# Sequential Replacements in a Two-Helix Minibinder Against an Mrr Domain Protein

The target was the restriction endonuclease type IV Mrr domain-containing protein from Hyphomicrobiales.

Target sequence: MISEDKYIEMLAAALQRATIPDADVQWNVKVGTRQFDVLATIAAGMHKILIGYEVKNKTRPVAVDAIDAFVTKTRDAGVNKAVFVSRSGFQSGAITVAAKHNIDLFQIDLLPDGLPGVSKT

Starting binder sequence: SAKKERLKRIIRVVMKDFKKQEKLYKKKGDKKKLKEYKKDVKGVKKIFRKQLKKNGVSVKEVKELQ

The two are predicted to dock like this:
């Protein structure tokens, strides 16, 4: 019924939101013309802090071009913090570029018990 | 066992999050997203119940799946 991609996406979002329990978190959200897999909004007094998430469920590690595109998307949308989640991890070049742009990288995988394991890269 | 307790803990955290998100969609009045979200949550619940059974854990031990 639910696809494996959607299952992993929902689990990743839920586990990340557990660290920000009062955030307003939505899926498949547009900010201007840009689409985010997950967008978290945190009220900080009279301000809003936006955290944009990209989730990739691909068999190969995320390459530099995907990080570059995400940098452009988050900058265009004006999000304050960018988070990239991958099932298959990240290439070393992608890790370097993400660090330069303060993008947090997480890897999610299905453990032998069928539930996700999440680790920060 | 440690595996059984980890499984229950993860499921509880995730289900509590799903309940919060349902409340937010209701508050915003986004009926289309709420309907789609409830369908997806039902699918995840099915997977969680299967995983509990596969690991010898009664579904009754996790009230969030009731």
């Amino acid at each position: 019924m639910i696809s494996e991609d959607k299952y992993i996406e929902m689990l990743a979002a839920a586990l990340q939101r557990a660290t920000i329990p009062d955030a307003d978190v939505q899926w498949n959200v547009k900010v201007g013309t840009r689409q985010f897999d997950v967008l978290a909004t945190i009220a900080a007094g009279m301000h809003k802090i936006l955290i944009g998430y990209e989730v990739k469920n691909k068999t190969r590690p995320v390459a530099v071009d995907a990080i570059d595109a995400f940098v452009t998307k988050t900058r265009d949308a004006g999000v304050n913090k960018a988070v990239f989640v991958s099932r298959s991890g990240f290439q070393s070049g992608a890790i370097t570029v993400a660090a330069k742009h303060n993008i947090d990288l997480f890897q999610i995988d299905l453990l032998p018990d069928g539930l996700p394991g999440v680790s920060k890269t | 066992s440690a595996k059984k307790e980890r499984l229950k803990r993860i499921i509880r955290v995730v289900m509590k999050d799903f309940k919060k998100q349902e409340k937010l969609y209701k508050k915003k009045g986004d009926k289309k997203k709420l309907k789609e979200y409830k369908k997806d949550v039902k699918g995840v619940k099915k997977i969680f119940r299967k995983q509990l059974k596969k690991n010898g854990v009664s579904v009754k031990e996790v009230k969030e799946l009731q």

All structures and binding effects described here are model predictions and should not be read as experimental findings.

## Phenylalanine 18 to aspartate

The first candidate changed phenylalanine 18, in the binder's first helix, to aspartate. It underperformed the starting design in silico, so phenylalanine was kept. Phe18 had rested against target Met10, a helical residue with a greasy side chain. The model found no reliable placement for Asp18. A small, charged group probably cannot replace an aromatic ring beside methionine.

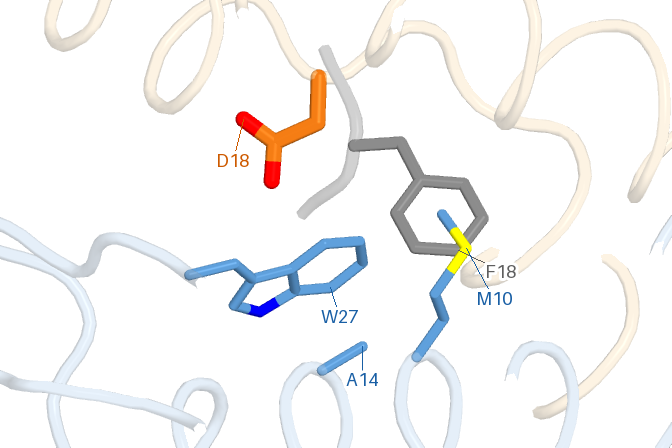
Phenylalanine 18 to aspartate, with the variant laid onto the earlier pose: old side chain gray, new one orange, and target Met10, Ala14 and Trp27 blue. Only one of the repeated predictions is pictured each time, with dashes for its possible hydrogen bonds; the description keeps to bonds found in a majority of the models.

## Lysine 20 to tyrosine

The next replacement was lysine 20 to tyrosine, further along helix 1. In the prediction it came out level with the working design, which stayed as it was. Lys20 had hydrogen-bonded to the backbone of target Pro21. Tyr20 gave that up, lay against target Arg17 and hydrogen-bonded to target Asp24, while binder Val14 lost its contact with target Leu15. The gains and losses may have offset one another.

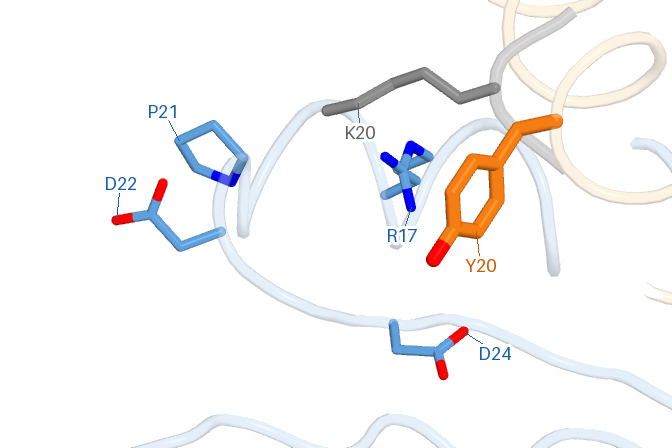
Lysine 20 to tyrosine, shown with target Arg17, Pro21, Asp22 and Asp24.

## Valine 13 to isoleucine

Here valine 13, in helix 1, became isoleucine. The candidate was predicted neither to stabilize nor to destabilize the complex, and valine remained. Both side chains only grazed target Leu15 and Ala18, so one extra carbon had little to act on. Elsewhere, binder Arg6 lost its salt bridge with target Asp113, and binder Gln51 gained a hydrogen bond to the backbone of target Gly114.

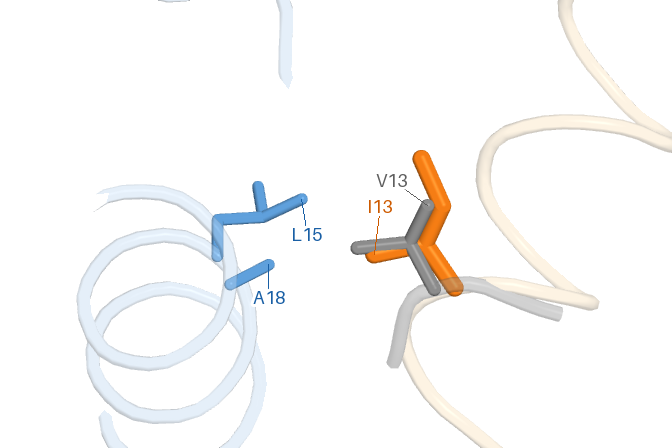
Valine 13 to isoleucine, shown with target Leu15 and Ala18.

## Lysine 20 to tyrosine with aspartate 40 to leucine

This candidate paired lysine 20 to tyrosine with aspartate 40 to leucine, the latter in helix 2. No change in affinity was expected, and neither replacement was carried forward. Tyr20 contacted target Arg17 in place of the Pro21 backbone. Asp40 had touched target Lys6 and Met10; Leu40 kept Met10, added Ile2 and Trp27, and lost Lys6. Leucine suits the greasy neighbors but offers no charge to the lysine, which may be why the extra contact brought no net gain.

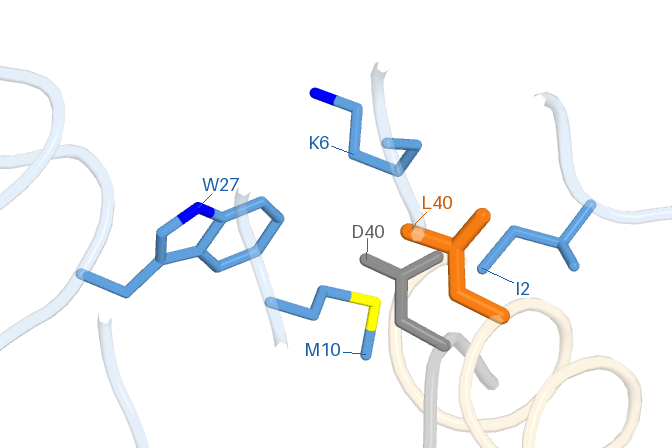
Aspartate 40 to leucine, shown with target Ile2, Lys6, Met10 and Trp27.

## Isoleucine 10 to serine

Isoleucine 10, in helix 1, was replaced by serine. The candidate performed on a par with the working design in silico, and isoleucine stayed. Ile10 had packed against target Leu115, in a strand; Ser10 made no lasting contact, and the Arg6 salt bridge with target Asp113 also disappeared. Serine is too small and polar to fill isoleucine's place, yet the ranking held, so the lost contacts do not appear to have been decisive.

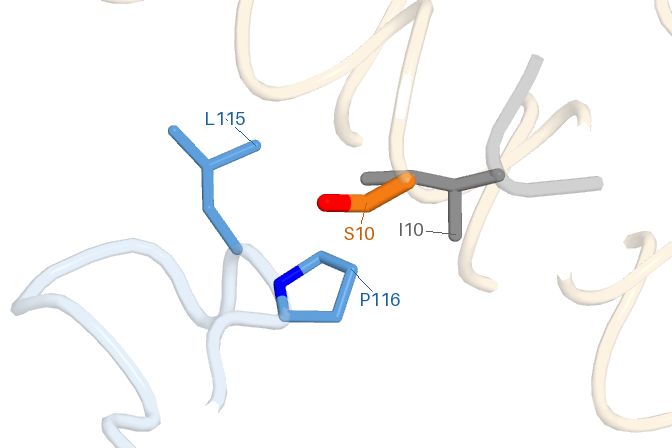
Isoleucine 10 to serine, shown with target Leu115 and Pro116.

## Valine 44 to tryptophan

In helix 2, valine 44 was changed to tryptophan. The complex was predicted to be destabilized, and valine was retained. Val44 had fitted against target Tyr7 and Met10, whereas Trp44 could not be placed with confidence. The likeliest reason is size: the large ring system may not fit where valine did.

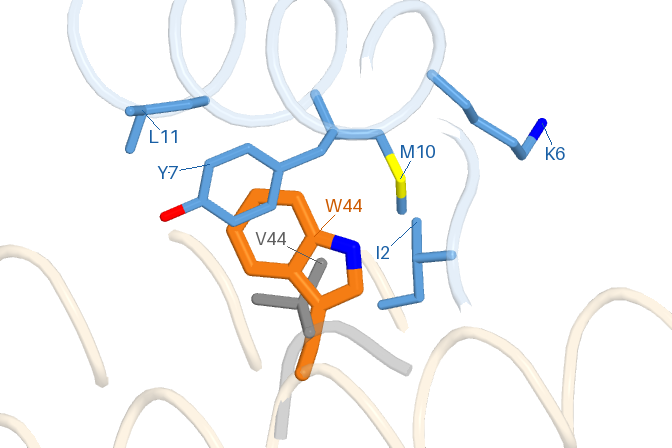
Valine 44 to tryptophan, shown with target Ile2, Lys6, Tyr7, Met10 and Leu11.

## Lysine 20 to glutamate

Lysine 20 was next replaced by glutamate, reversing its charge. The candidate neither outperformed nor underperformed the working design in silico, and lysine was kept. Glu20 lost the hydrogen bond to the backbone of target Pro21 and settled on no lasting partner; binder Val14 also lost target Leu11. That hydrogen bond may therefore have contributed little.

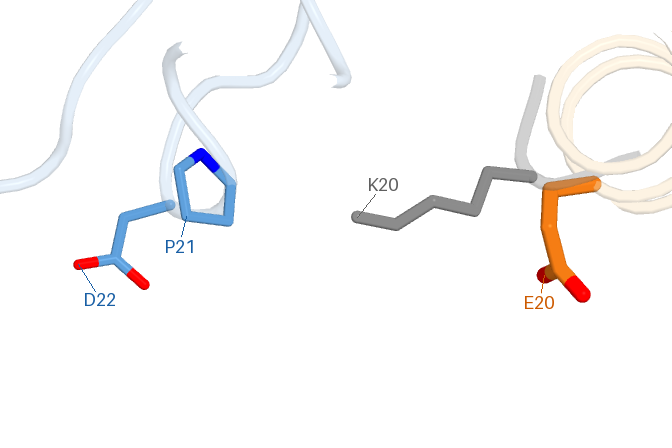
Lysine 20 to glutamate, shown with target Pro21 and Asp22.

## Arginine 6 to lysine

Arginine 6, near the start of helix 1, became lysine. Predicted affinity was essentially unchanged, and arginine stayed in the working design. Arg6 had formed a salt bridge with target Asp113 and a hydrogen bond to the backbone of target Pro116. Lys6 held neither, although it carries the same positive charge, and binder Gln51 lost its contact with target Gly114. The prediction seems tolerant of losses at this edge.

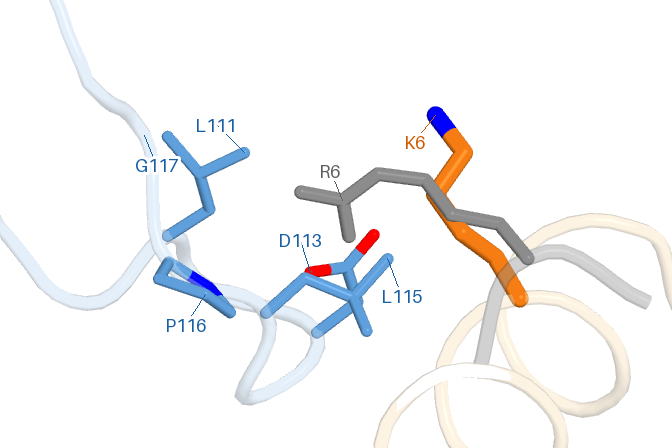
Arginine 6 to lysine, shown with target Leu111, Asp113, Leu115, Pro116 and Gly117.

## Valine 44 to isoleucine with glutamine 51 to histidine

Two helix 2 replacements were combined: valine 44 to isoleucine and glutamine 51 to histidine. The pair came out neither ahead nor behind in the prediction, so both original residues remained. Ile44 kept target Tyr7 and Met10 and reached Ile2; His51 kept Gly114 and added Asp113. These were modest extensions of existing contacts, and any separate effects cannot be told apart.

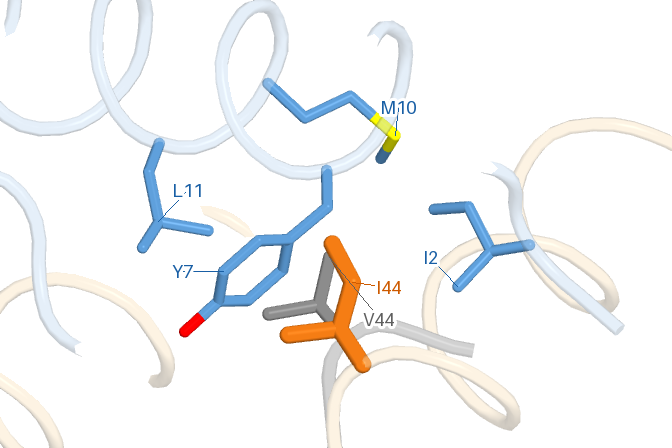
Valine 44 to isoleucine, shown with target Ile2, Tyr7, Met10 and Leu11.

## Leucine 24 to aspartate with glycine 43 to aspartate

This candidate placed aspartate at two positions, replacing leucine 24 in helix 1 and glycine 43 in helix 2. It matched the working design in silico, and neither replacement was adopted. Leu24 had only skimmed target Asp24, and Asp24 of the binder made no lasting contact, as expected for two like charges. Asp43 touched target Met1 and Ile2 and hydrogen-bonded to the Ile2 backbone. Against that, Arg6 lost its salt bridge, and Ile10 moved from target Leu115 to Pro116.

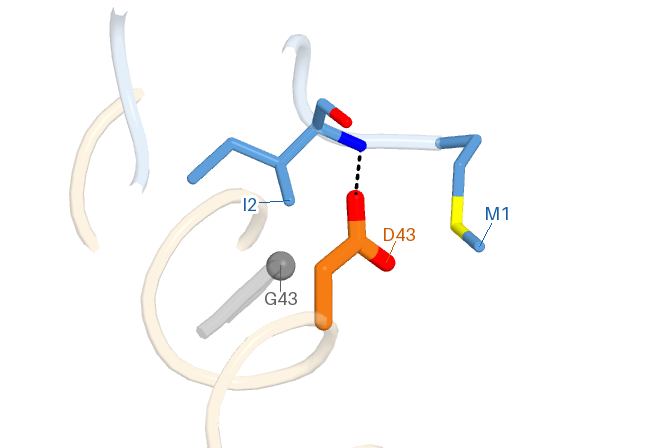
Glycine 43 to aspartate, shown with target Met1 and Ile2.

## Isoleucine 47 to valine

Isoleucine 47, in helix 2, was shortened to valine. The two designs were predicted to be equally stable in complex, and isoleucine stayed. Both side chains packed against target Tyr7. Since valine is also greasy and only slightly smaller, the contact plausibly survived the trimming.

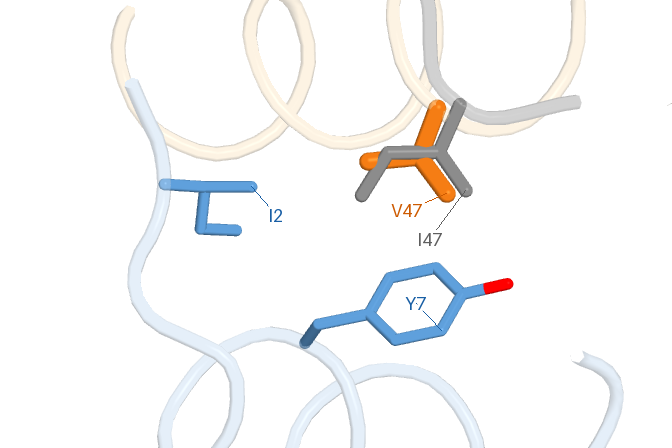
Isoleucine 47 to valine, shown with target Ile2 and Tyr7.

## Lysine 20 to threonine with aspartate 40 to glutamate

Lysine 20 was changed to threonine and aspartate 40 to glutamate. This candidate came out far ahead in the prediction, and both replacements entered the working design. Thr20 had no lasting contact. Glu40 kept target Lys6 and Met10, added Ile2 and formed a salt bridge with Lys6. The longer acidic side chain may explain part of the gain, but the two replacements were not tested apart. Binder Gln21 also gained a hydrogen bond to target Arg17, while Val14 lost Leu11 and Val44 lost Met10.

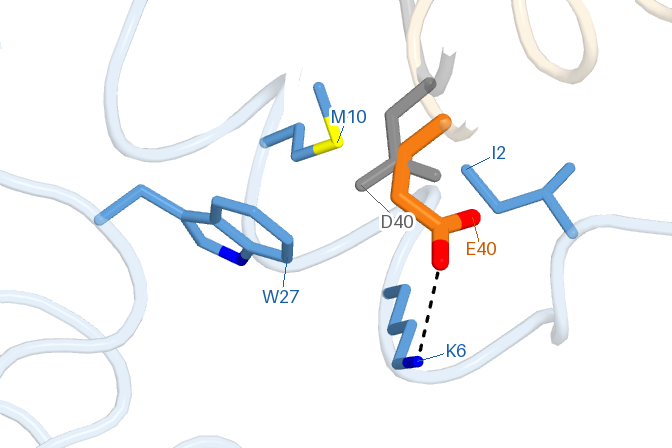
Aspartate 40 to glutamate, shown with target Ile2, Lys6, Met10 and Trp27.

## Arginine 6 to lysine with tyrosine 25 to isoleucine

Two helix 1 replacements followed: arginine 6 to lysine and tyrosine 25 to isoleucine. Affinity was expected to fall sharply, and neither was kept. Lys6 lost the salt bridge with target Asp113, though binder Lys3 gained one there. Ile25 lost Tyr25's light contact with target Trp27. Hydrogen bonds from binder Gln21 to target Arg17 and from binder Lys33 to the Asn28 backbone also vanished. Lysine 6 alone had been neutral in the starting design, which casts some suspicion on position 25, but the pairing leaves this unproven.

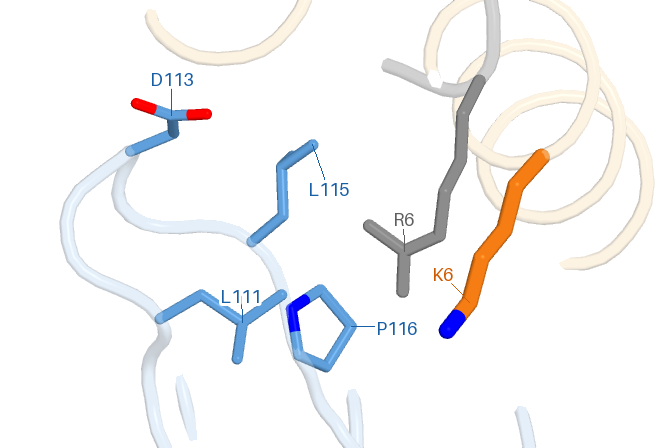
Arginine 6 to lysine, shown with target Leu111, Asp113, Leu115 and Pro116.

## Threonine 20 to tyrosine

Threonine 20 was replaced by tyrosine. The candidate outperformed the working design in silico, and tyrosine was carried forward. Thr20 had touched nothing lastingly, whereas Tyr20 lay against target Arg17. A broad aromatic surface beside the arginine is a plausible source of the gain. Tyrosine had shown no advantage over lysine in the starting design, but there it displaced a hydrogen bond.

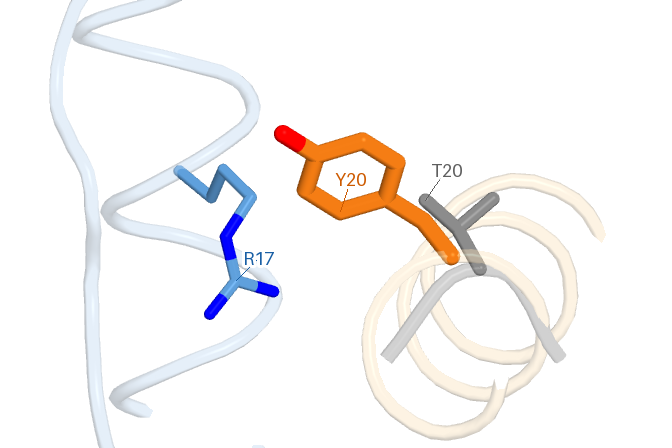
Threonine 20 to tyrosine, shown with target Arg17.

## Glycine 43 to aspartate

Glycine 43 to aspartate was then tried alone. The complex was predicted to be strongly destabilized, and glycine was retained. Asp43 gained contacts with target Met1 and Ile2 and a hydrogen bond to the Ile2 backbone; Val14, Val44 and Ile47 of the binder also gained contacts. Only the hydrogen bond from binder Lys33 to the Asn28 backbone was lost. These contacts do not explain so large a drop.

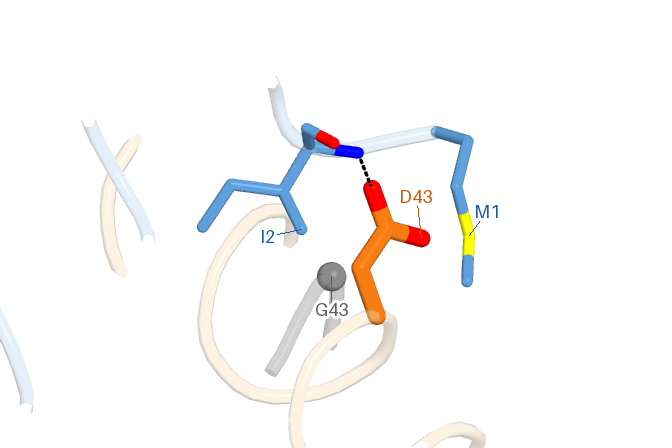
Glycine 43 to aspartate, shown with target Met1 and Ile2.

## Aspartate 17 to tryptophan

Aspartate 17, in helix 1, became tryptophan. It came out behind in the prediction, and aspartate stayed. Asp17 had packed against target Ala14 and Arg17 and formed a salt bridge with Arg17. Trp17 touched more of the target, including Met10, Ala13 and Trp27, and hydrogen-bonded to the Val25 backbone, but Tyr20 shifted from Arg17 to target Asp24. Losing the opposite charge beside Arg17 may have outweighed the added surface.

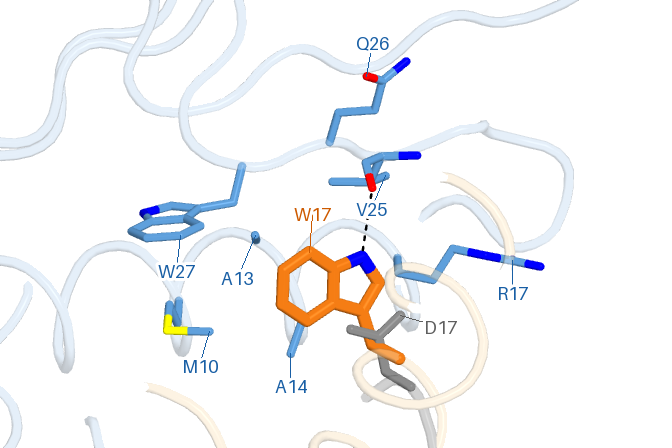
Aspartate 17 to tryptophan, shown with target Met10, Ala13, Ala14, Arg17, Val25, Gln26 and Trp27.

## Glutamine 21 to tryptophan

Glutamine 21, also in helix 1, was replaced by tryptophan. The candidate fell far behind the working design in silico, and glutamine was kept. Gln21 had lightly touched target Arg17, Val25 and Gln26, while no trustworthy position emerged for Trp21. The ring system is probably too bulky for this spot.

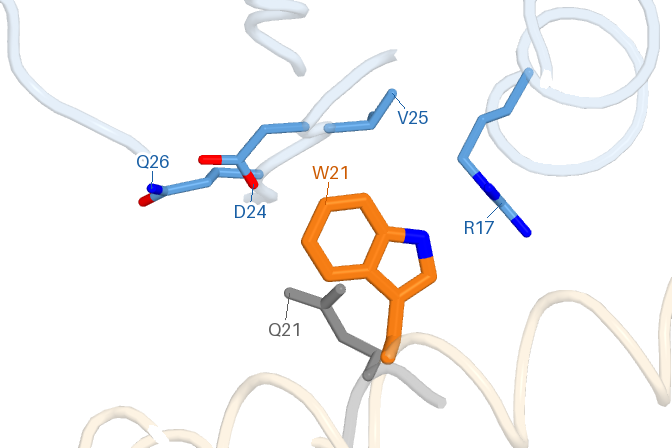
Glutamine 21 to tryptophan, shown with target Arg17, Asp24, Val25 and Gln26.

## Phenylalanine 18 to tyrosine with lysine 46 to methionine

Phenylalanine 18 was changed to tyrosine and, in helix 2, lysine 46 to methionine. Affinity was expected to decrease, and both original residues remained. Tyr18 kept target Met10, added Ala14 and hydrogen-bonded to the backbone of Met10 and Leu11. Met46 merely brushed target Met1, where Lys46 had no lasting contact. The contacts do not account for the decline, nor can it be assigned to either replacement.

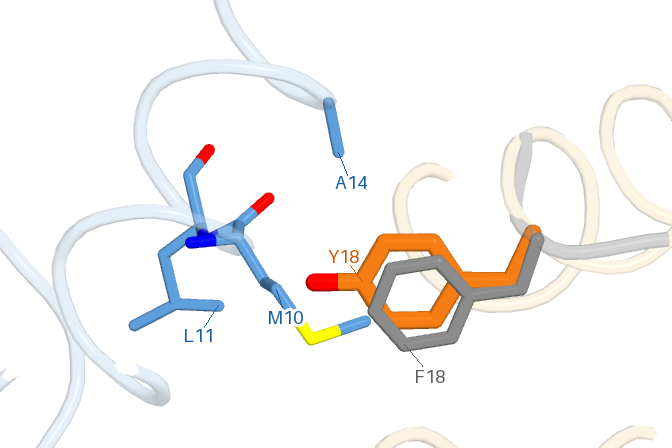
Phenylalanine 18 to tyrosine, shown with target Met10, Leu11 and Ala14.

## Isoleucine 10 to threonine

Finally, isoleucine 10 was changed to threonine. The candidate was predicted to stabilize the complex by a large margin and became the working design. Thr10 kept the contact with target Leu115 despite its smaller, more polar side chain, and binder Val14 gained target Leu11. These small differences do not fully explain the improvement.

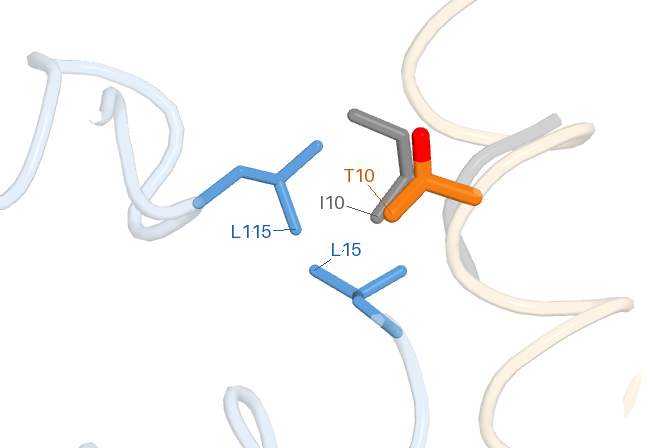
Isoleucine 10 to threonine, shown with target Leu15 and Leu115.

## The final design

The last candidate was the best overall, predicted to be far better than the start. It carried threonine 10, tyrosine 20 and glutamate 40.

Final binder sequence: SAKKERLKRTIRVVMKDFKYQEKLYKKKGDKKKLKEYKKEVKGVKKIFRKQLKKNGVSVKEVKELQ

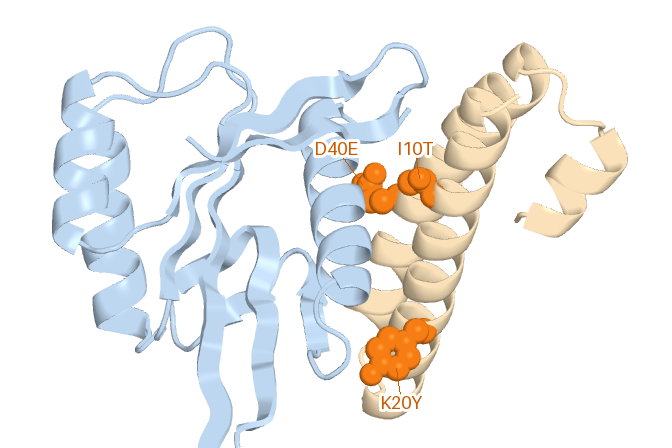
The whole final complex, with the target pale blue, the binder pale orange, and side chains that differ from the start as orange spheres.

## What this target wants from a binder

The predictions favor two helices that combine a greasy core with well-placed charges. Phenylalanine 18 should stay aromatic beside target Met10: aspartate ranked worse, and tyrosine did too, though only alongside another replacement. Valine 44 needs a compact aliphatic side chain against target Tyr7; isoleucine was tolerated in a pair, tryptophan was not. At position 47, valine served as well as isoleucine.

Acidic side chains suit the target's basic residues. Aspartate 17 pairs with Arg17, and glutamate 40 with Lys6, although the benefit at position 40 arrived together with threonine 20. Tyrosine 20 was favored over threonine beside Arg17, but not over the original lysine in the starting design. Threonine 10 retained contact with Leu115 and was strongly favored over isoleucine, whereas serine had been neutral in the earlier background.

Tryptophan is best avoided at positions 17, 21 and 44. Glycine 43 is the safer choice: aspartate was neutral in a pair early on, but strongly unfavorable alone later. Arginine 6 tolerated lysine at first, while its later pairing with isoleucine 25 ranked far worse, so changing both is unwise. More contacts did not reliably mean a better prediction; size, charge and the surrounding design mattered too.